# Designing a minibinder for a Clostridium 2'-5' RNA ligase family protein

The target is a 2'-5' RNA ligase family protein from Clostridium sp.

Target sequence: MDKFLCVMAGFNDQTEKTLNILQDKLYSKGFVGNQTKDIPTHITIGTLACEKESELVDFLKEITLSTKPIEVEFHHIGIFWGGEVLFVAPDINGYMLELKELFGSSKGWTPHVTMLIDDTNTVLEAERILLSEFKEFIGEIDKIYLYEFFPPRYIGCYILK

Starting binder sequence: MKVEILENTETEIKAKVTYGGRIIYVDIEKTEDGYRFDFDEAADDLNEDQLFAIMFSIYNKIQ

Co-folded model of the target and the binder:
Amino acid sequence: MDKFLCVMAGFNDQTEKTLNILQDKLYSKGFVGNQTKDIPTHITIGTLACEKESELVDFLKEITLSTKPIEVEFHHIGIFWGGEVLFVAPDINGYMLELKELFGSSKGWTPHVTMLIDDTNTVLEAERILLSEFKEFIGEIDKIYLYEFFPPRYIGCYILK
Amino acid sequence: MKVEILENTETEIKAKVTYGGRIIYVDIEKTEDGYRFDFDEAADDLNEDQLFAIMFSIYNKIQ
């Protein structure tokens, strides 16, 4: 797998704070995990070839002029098959699907905010803690980040209006 | 997942990954501008999010 671009939906300050508090509770209990810590909390909405960077930057600048912030409700937590990825997840709504479809098909897409990547037994233990602290909440997608991987390289942040 | 780095040379890394009870061997080429990940066939049915989790876990271990 060659290097790739990652398009990431980011959150307003209040939503980011709420998500960070939840993740910090896992950290305070010793669940550090293997997930990237130098990247803001996000929902991945697309992966694209690196050759498209200039085109994608121009596109992101354009869509932020016509795309409003998206209200999202975080109703559940989840674990991907294999038991190695623990996440919190929003309900899917039409505005999220429209945003996702700008960057590729939404078929098979599971929108999620990664809380912990670890071995299965560690994830199951952390899941009990996350459930005890989690309450459903309303958040807002108000920006899009663009990164390149690997290694991670920040390219830009595009604020929705 | 458990990540074991088997080799780490100037040009390549070899990793053994235990993911969901299966063992996946990953060869990583070090290039001028980054890393190229080559998964063995044990990863053929993993989705992009699962492959991404493996790549992050290896990357975190080799920094």
């Amino acid at each position: 797998m060659d290097k790739f671009l990652c398009v990431m939906a980011g959150f307003n300050d209040q939503t980011e704070k709420t998500l960070n508090i939840l993740q910090d509770k896992l950290y305070s209990k010793g669940f550090v995990g293997n997930q990237t810590k130098d990247i803001p909390t996000h929902i991945t909405i697309g992966t694209l070839a690196c050759e498209k960077e200039s085109e994608l930057v121009d596109f992101l600048k354009e869509i932020t002029l016509s795309t409003k912030p998206i209200e999202v409700e975080f109703h559940h937590i989840g674990i991907f098959w294999g038991g190695e990825v623990l996440f919190v997840a929003p309900d899917i709504n039409g505005y999220m699907l429209e945003l996702k479809e700008l960057f590729g098909s939404s078929k098979g897409w599971t929108p999620h905010v990664t809380m912990l990547i670890d071995d299965t037994n560690t994830v199951l233990e952390a899941e009990r803690i996350l459930l005890s602290e989690f309450k459903e909440f309303i958040g807002e997608i108000d920006k899009i980040y663009l990164y390149e991987f690997f290694p991670p390289r920040y390219i830009g942040c595009y604020i929705l209006k | 997942m458990k990540v074991e780095i088997l080799e780490n040379t100037e040009t390549e890394i070899k990793a053994k990954v235990t993911y969901g009870g299966r063992i996946i061997y990953v060869d990583i080429e070090k290039t001028e501008d980054g890393y190229r990940f080559d998964f063995d066939e044990a990863a053929d049915d993993l989705n992009e999010d699962q492959l991404f989790a493996i790549m992050f876990s290896i990357y975190n271990k080799i920094q």

Every structure here is computed, and every statement about binding rests on a prediction rather than a measurement.

## The helix and neighboring strands and loops

What happens when the binder's Phe52 is swapped to Leu? Predicted binding is about the same, so the starting design remains the reference, the best design so far. From the binder's helix, Phe52 rests against the target's Phe4, Cys6, Phe149 and Phe150. Leu keeps only Phe4 and adds Thr47, suggesting that a smaller hydrophobic group can serve here.

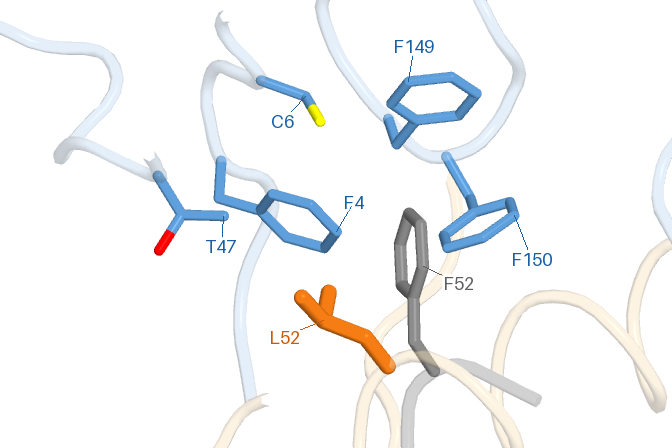
Phe52 to Leu near target Phe4, Cys6, Thr47, Phe149 and Phe150, with the old side chain gray, the new one orange and target residues blue. Each close-up shows one of several predicted models, with close polar atoms joined by dashes; a bond that most other predictions lack is treated as absent in the text.

How does the binder fare with Met1 to Phe, Phe37 to Met and Phe56 to Met? The calculation has no real preference, and the reference stands. Phe1 still touches target Glu84, but its backbone bonds now go to Thr120. Met37 loses contact with target Phe150, while Met56 adds Gln35 and Ile117. Gains and losses may cancel.

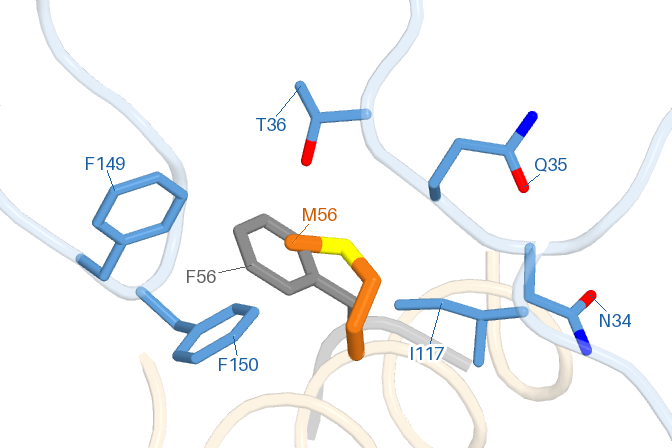
Phe56 to Met among target Asn34, Gln35, Thr36, Ile117, Phe149 and Phe150.

What about Phe37 to Tyr, Leu46 to Asn and Phe56 to Trp? Predicted binding again barely moves, and none is kept. Tyr37 preserves the old contacts, and Asn46 lets go of target Trp81. The larger Trp56 hydrogen-bonds to target Thr36 and reaches Ile39 and Pro152, without a net gain for the trio.

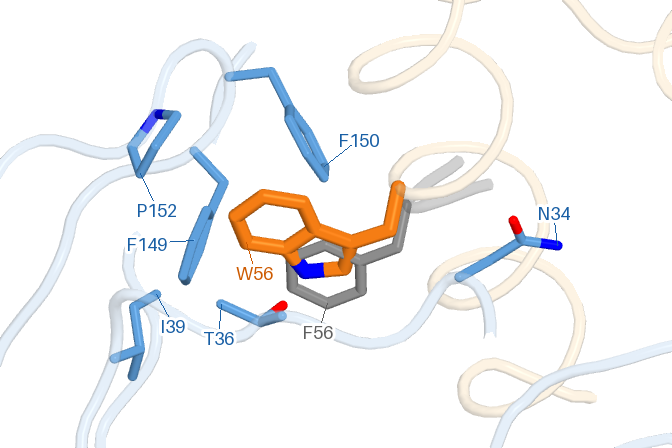
Phe56 to Trp with target Thr36, Ile39, Phe149, Phe150 and Pro152.

What does Leu46 to Glu do alone? It is predicted to diminish binding and is dropped. Leu in this binder loop lies against target Trp81, which Glu only grazes. Since Asn gave up that contact in the previous step without a net penalty, the added negative charge may be the problem.

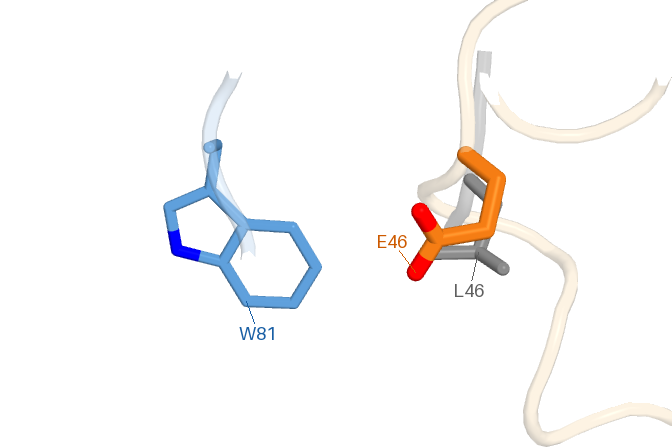
Leu46 to Glu beside target Trp81.

How does the model respond to Gly20 to Gln? It rates the binder far less likely to bind, and the swap is discarded. Gly20 hydrogen-bonds through its backbone to target Glu84, whereas the variant has no reliable placement at all. This loop plausibly needs glycine's small size or its unusual backbone freedom.

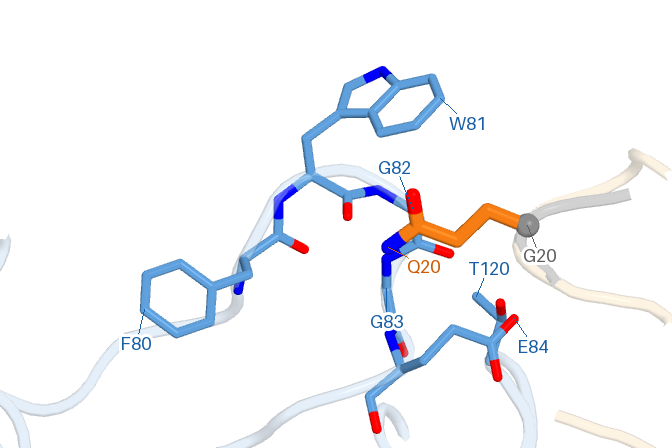
Gly20 to Gln, laid onto the earlier pose, near target Phe80, Trp81, Gly82, Gly83 and Glu84.

What follows from Asn60 to Lys? Predicted binding is stronger, and this design becomes the reference. Near the end of the binder's helix, Asn only brushes target Gly33 and Asn34. Lys hydrogen-bonds to the Gly33 backbone and lies along Asn34, so its longer reach probably helps.

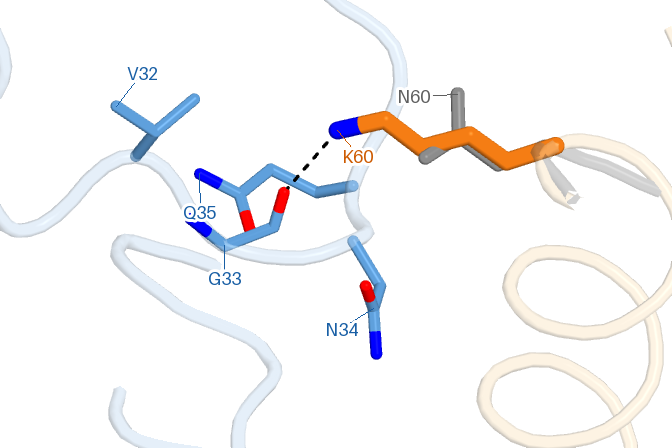
Asn60 to Lys beside target Val32, Gly33, Asn34 and Gln35.

With Lys60 in place, what is the effect of Tyr59 to Met? The swap is predicted to destabilize the complex, so Tyr stays. Its ring covers target Phe150, Pro151 and Pro152, while Met makes no lasting contact and the binder shifts. Aromatic rings stack well on prolines, which may help hold this end of the helix down.

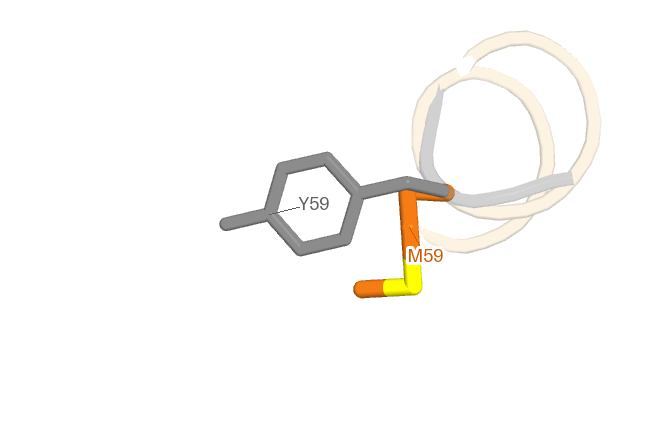
Tyr59 to Met, with the old binder laid onto the new pose and no target residue near enough to draw.

## The N-terminus and the aromatic patches

What happens with the binder's Met1 to His? The calculation disfavors it, and Met remains. His preserves the backbone bonds to target Glu84 and Asp118, and even adds a hydrogen bond to Glu84. The contacts do not explain the loss.

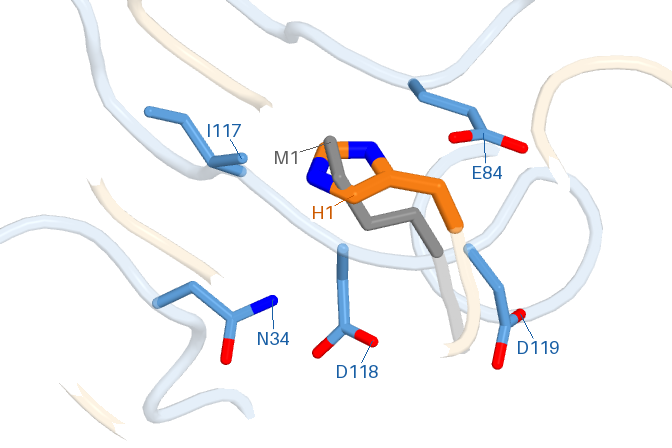
Met1 to His near target Glu84, Ile117, Asp118 and Asp119.

How do Asp38 to Phe, Leu51 to His and Phe52 to Tyr perform together? Predicted binding is weaker, leaving the reference unchanged. Binder position 38 only skims target Met1 either way, and position 51 has no steady partner. Tyr52 keeps target Phe4 but loses Phe149 and Phe150. Its hydroxyl may suit that oily patch poorly, though the other swaps could contribute.

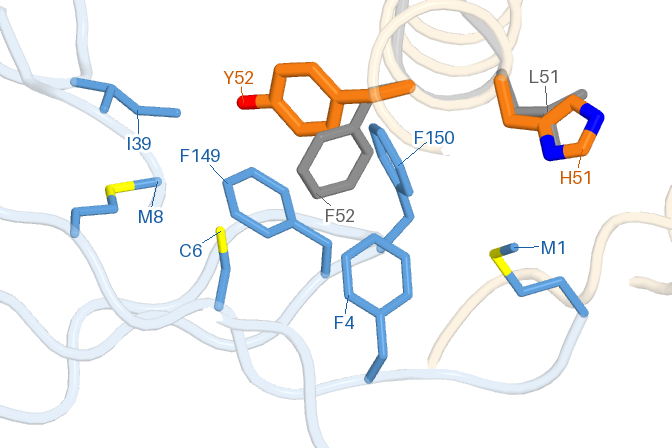
Phe52 to Tyr and Leu51 to His, with target Met1, Phe4, Cys6, Phe149 and Phe150.

Returning to the binder's loop, what does Leu46 to Met do? Predicted binding holds level, and Leu is retained. Both side chains rest on target Trp81, consistent with this position accepting a range of uncharged residues.

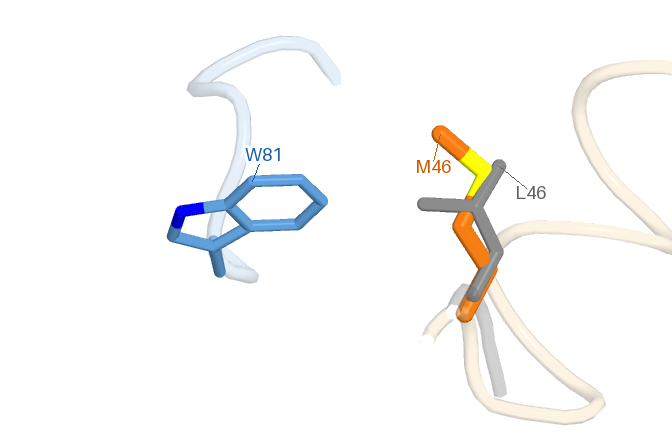
Leu46 to Met against target Trp81.

What comes of the binder's Met1 to Lys? The model makes it less likely to bind, so it is set aside. Although target Glu84 and Asp118 are acidic, Lys holds on to neither, and binder Gly20 also loses its bond to Glu84. With His disfavored too, and Phe tolerated in a combination, this position may prefer a hydrophobic residue.

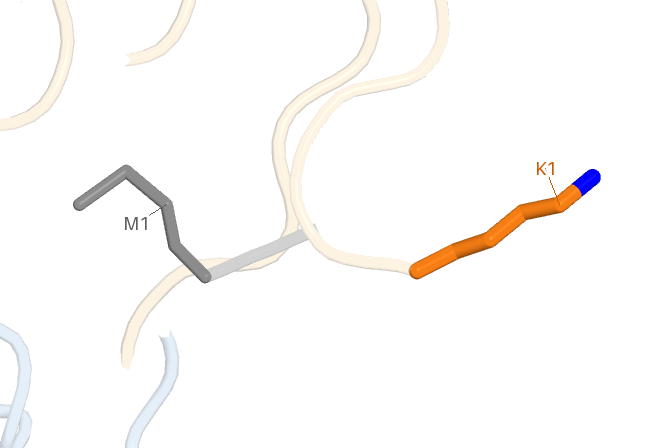
Met1 to Lys, with the old binder laid onto the new pose and no target residue within drawing range.

What results from Glu10 to Asp, Arg36 to Lys and Phe56 to Gln? Together they are predicted to boost binding, and all three enter the reference. Binder position 10 has no steady target contact, and Lys36 preserves the salt bridge to target Asp2. Gln56 gives up target Ile39 and Phe149, keeps Thr36 and Phe150, adds Gln35 and hydrogen-bonds to the Asn34 backbone. An amide plausibly suits this polar loop, but the step cannot assign credit to one swap.

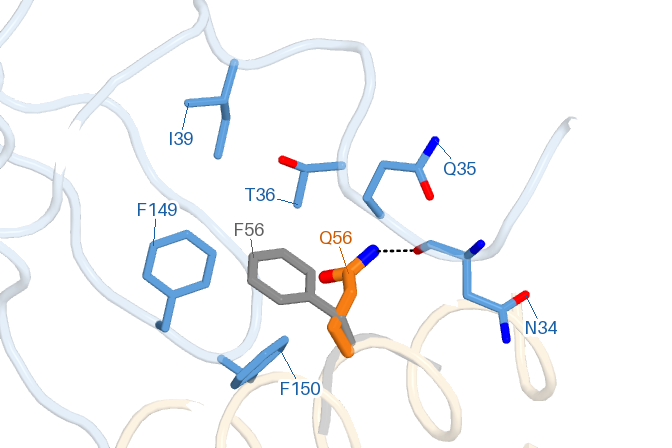
Phe56 to Gln among target Asn34, Gln35, Thr36, Ile39, Phe149 and Phe150.

How does Arg22 to Phe compare with this reference? The calculation rates the two about equally, so Arg stays. Either residue on this binder strand lies against target Trp81, suggesting that the contact needs no positive charge.

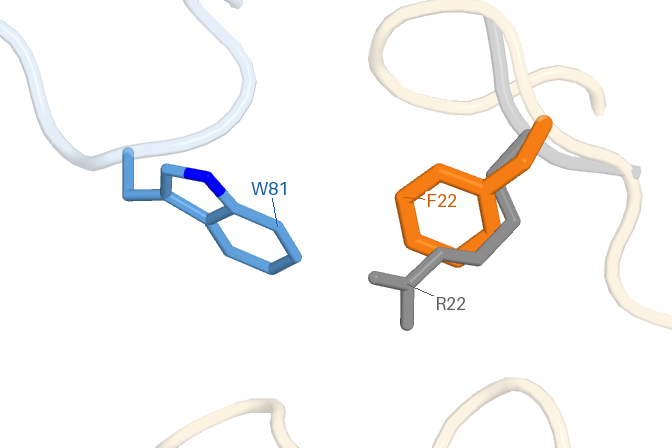
Arg22 to Phe next to target Trp81.

## Along the helix face

What is the effect of Glu48 to Asp, Phe52 to Tyr and Gln56 to Asn? Predicted binding is much weaker, and none is carried forward. Asp48 loses the hydrogen bond to target Thr47. Asn56 bonds to target Thr36 but no longer reaches Asn34 or Gln35, while Tyr52 this time keeps all of Phe's partners. Shortening two polar side chains may be costly, though no single cause is isolated.

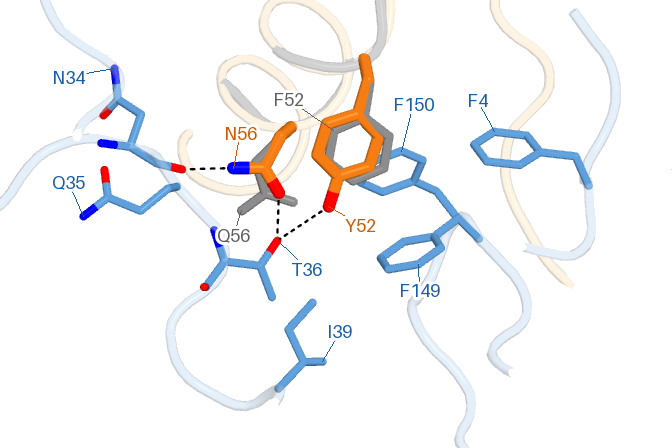
Phe52 to Tyr and Gln56 to Asn, with target Phe4, Asn34, Gln35, Thr36, Phe149 and Phe150.

What does Ala53 to Leu do? It is strongly disfavored by the calculation, and Ala remains. The binder's methyl group sits against target Ile117, but with Leu the model cannot dock the binder confidently. There is probably no room for a larger side chain.

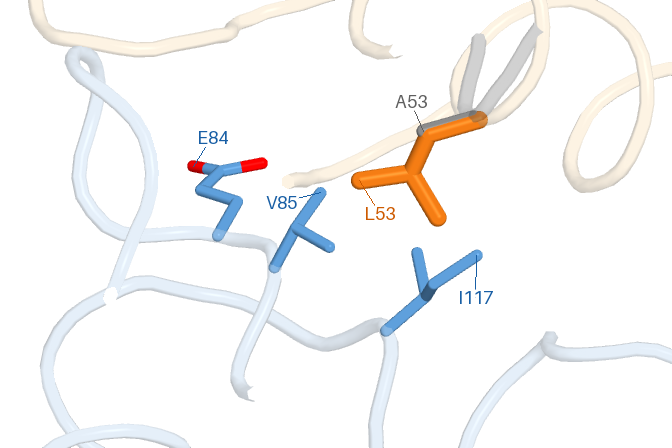
Ala53 to Leu, laid onto the earlier pose, near target Glu84, Val85 and Ile117.

And Asp49 to Ala? This swap is predicted to stabilize the complex and joins the reference. Asp touches target Phe80 and His112. Ala keeps only Phe80, which binder Gln50 now contacts too. Removing a carboxylate from beside an aromatic ring may spare the cost of stripping water from a charge.

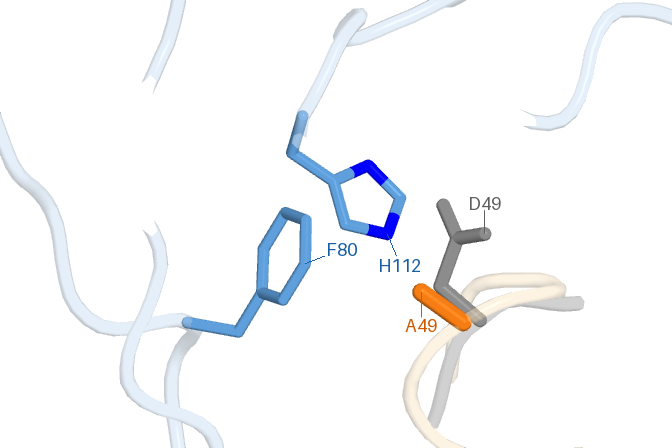
Asp49 to Ala beside target Phe80 and His112.

What happens with Gly34 to Ser, Phe52 to Gln and Lys60 to Tyr? The set is predicted to diminish binding sharply, so the reference holds. Binder Ser34 presses against target Lys3. Gln52 keeps target Phe4 and bonds to Thr47, but leaves Thr36, Phe149 and Phe150. Tyr60 loses the bond to target Gly33. A polar group in the aromatic patch and that lost bond are both plausible causes.

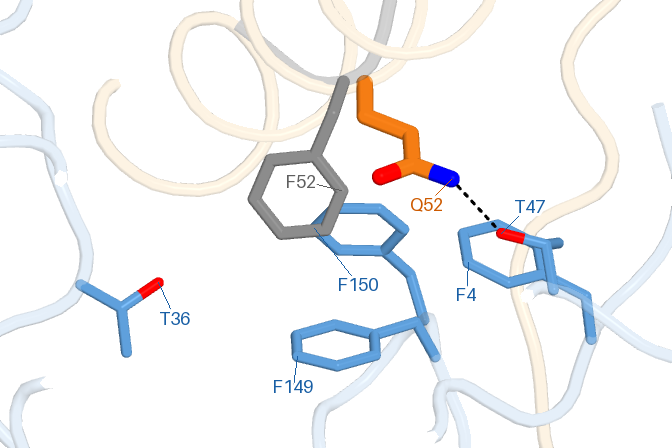
Phe52 to Gln among target Phe4, Thr36, Thr47, Phe149 and Phe150.

## The whole interface

The best design carries Glu10 to Asp, Arg36 to Lys, Asp49 to Ala, Phe56 to Gln and Asn60 to Lys. Its modelled interface is confident, and its predicted binding is much stronger than that of the starting design.

Final binder sequence: MKVEILENTDTEIKAKVTYGGRIIYVDIEKTEDGYKFDFDEAADDLNEAQLFAIMQSIYKKIQ

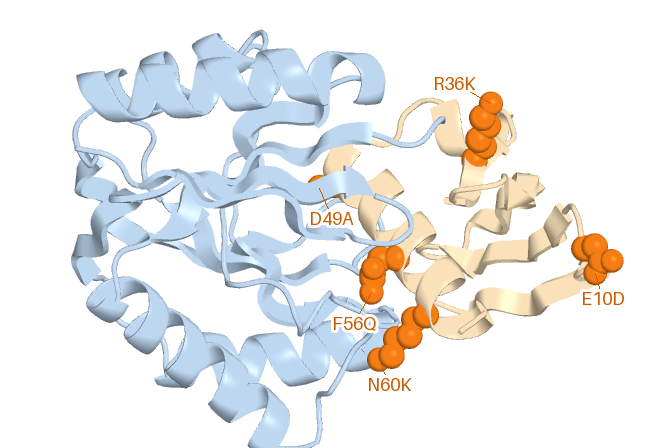
The final complex, with the target pale blue, the binder pale orange and side chains that differ from the start as orange spheres.

The predictions favor a binder helix that is hydrophobic where it meets the target's rings. Phe52 and Met55 cover target Phe4 and Phe150, with Leu tolerated at 52, and aromatic Tyr59 lies over Pro151 and Pro152. Small Ala49 and Ala53 fit against target Phe80 and Ile117. Toward target Gly33 and Asn34, the model favors long polar side chains that reach the backbone: Lys60 and, less certainly, Gln56.

Outside the helix, binder Tyr35 and Phe37 form backbone bonds with target Phe150 and Met1, and Lys36 pairs with Asp2. Binder Tyr19, Arg22 and Leu46 surround target Trp81, while the backbones of binder Met1 and Gly20 hold Glu84.

On the binder, the calculations argue against added bulk at 20 or 53, negative charge at 46 or 49, His or Lys at 1, and losing the ring at 59. Tyr and Gln at 52 also look unfavorable, though they were tried only alongside other swaps.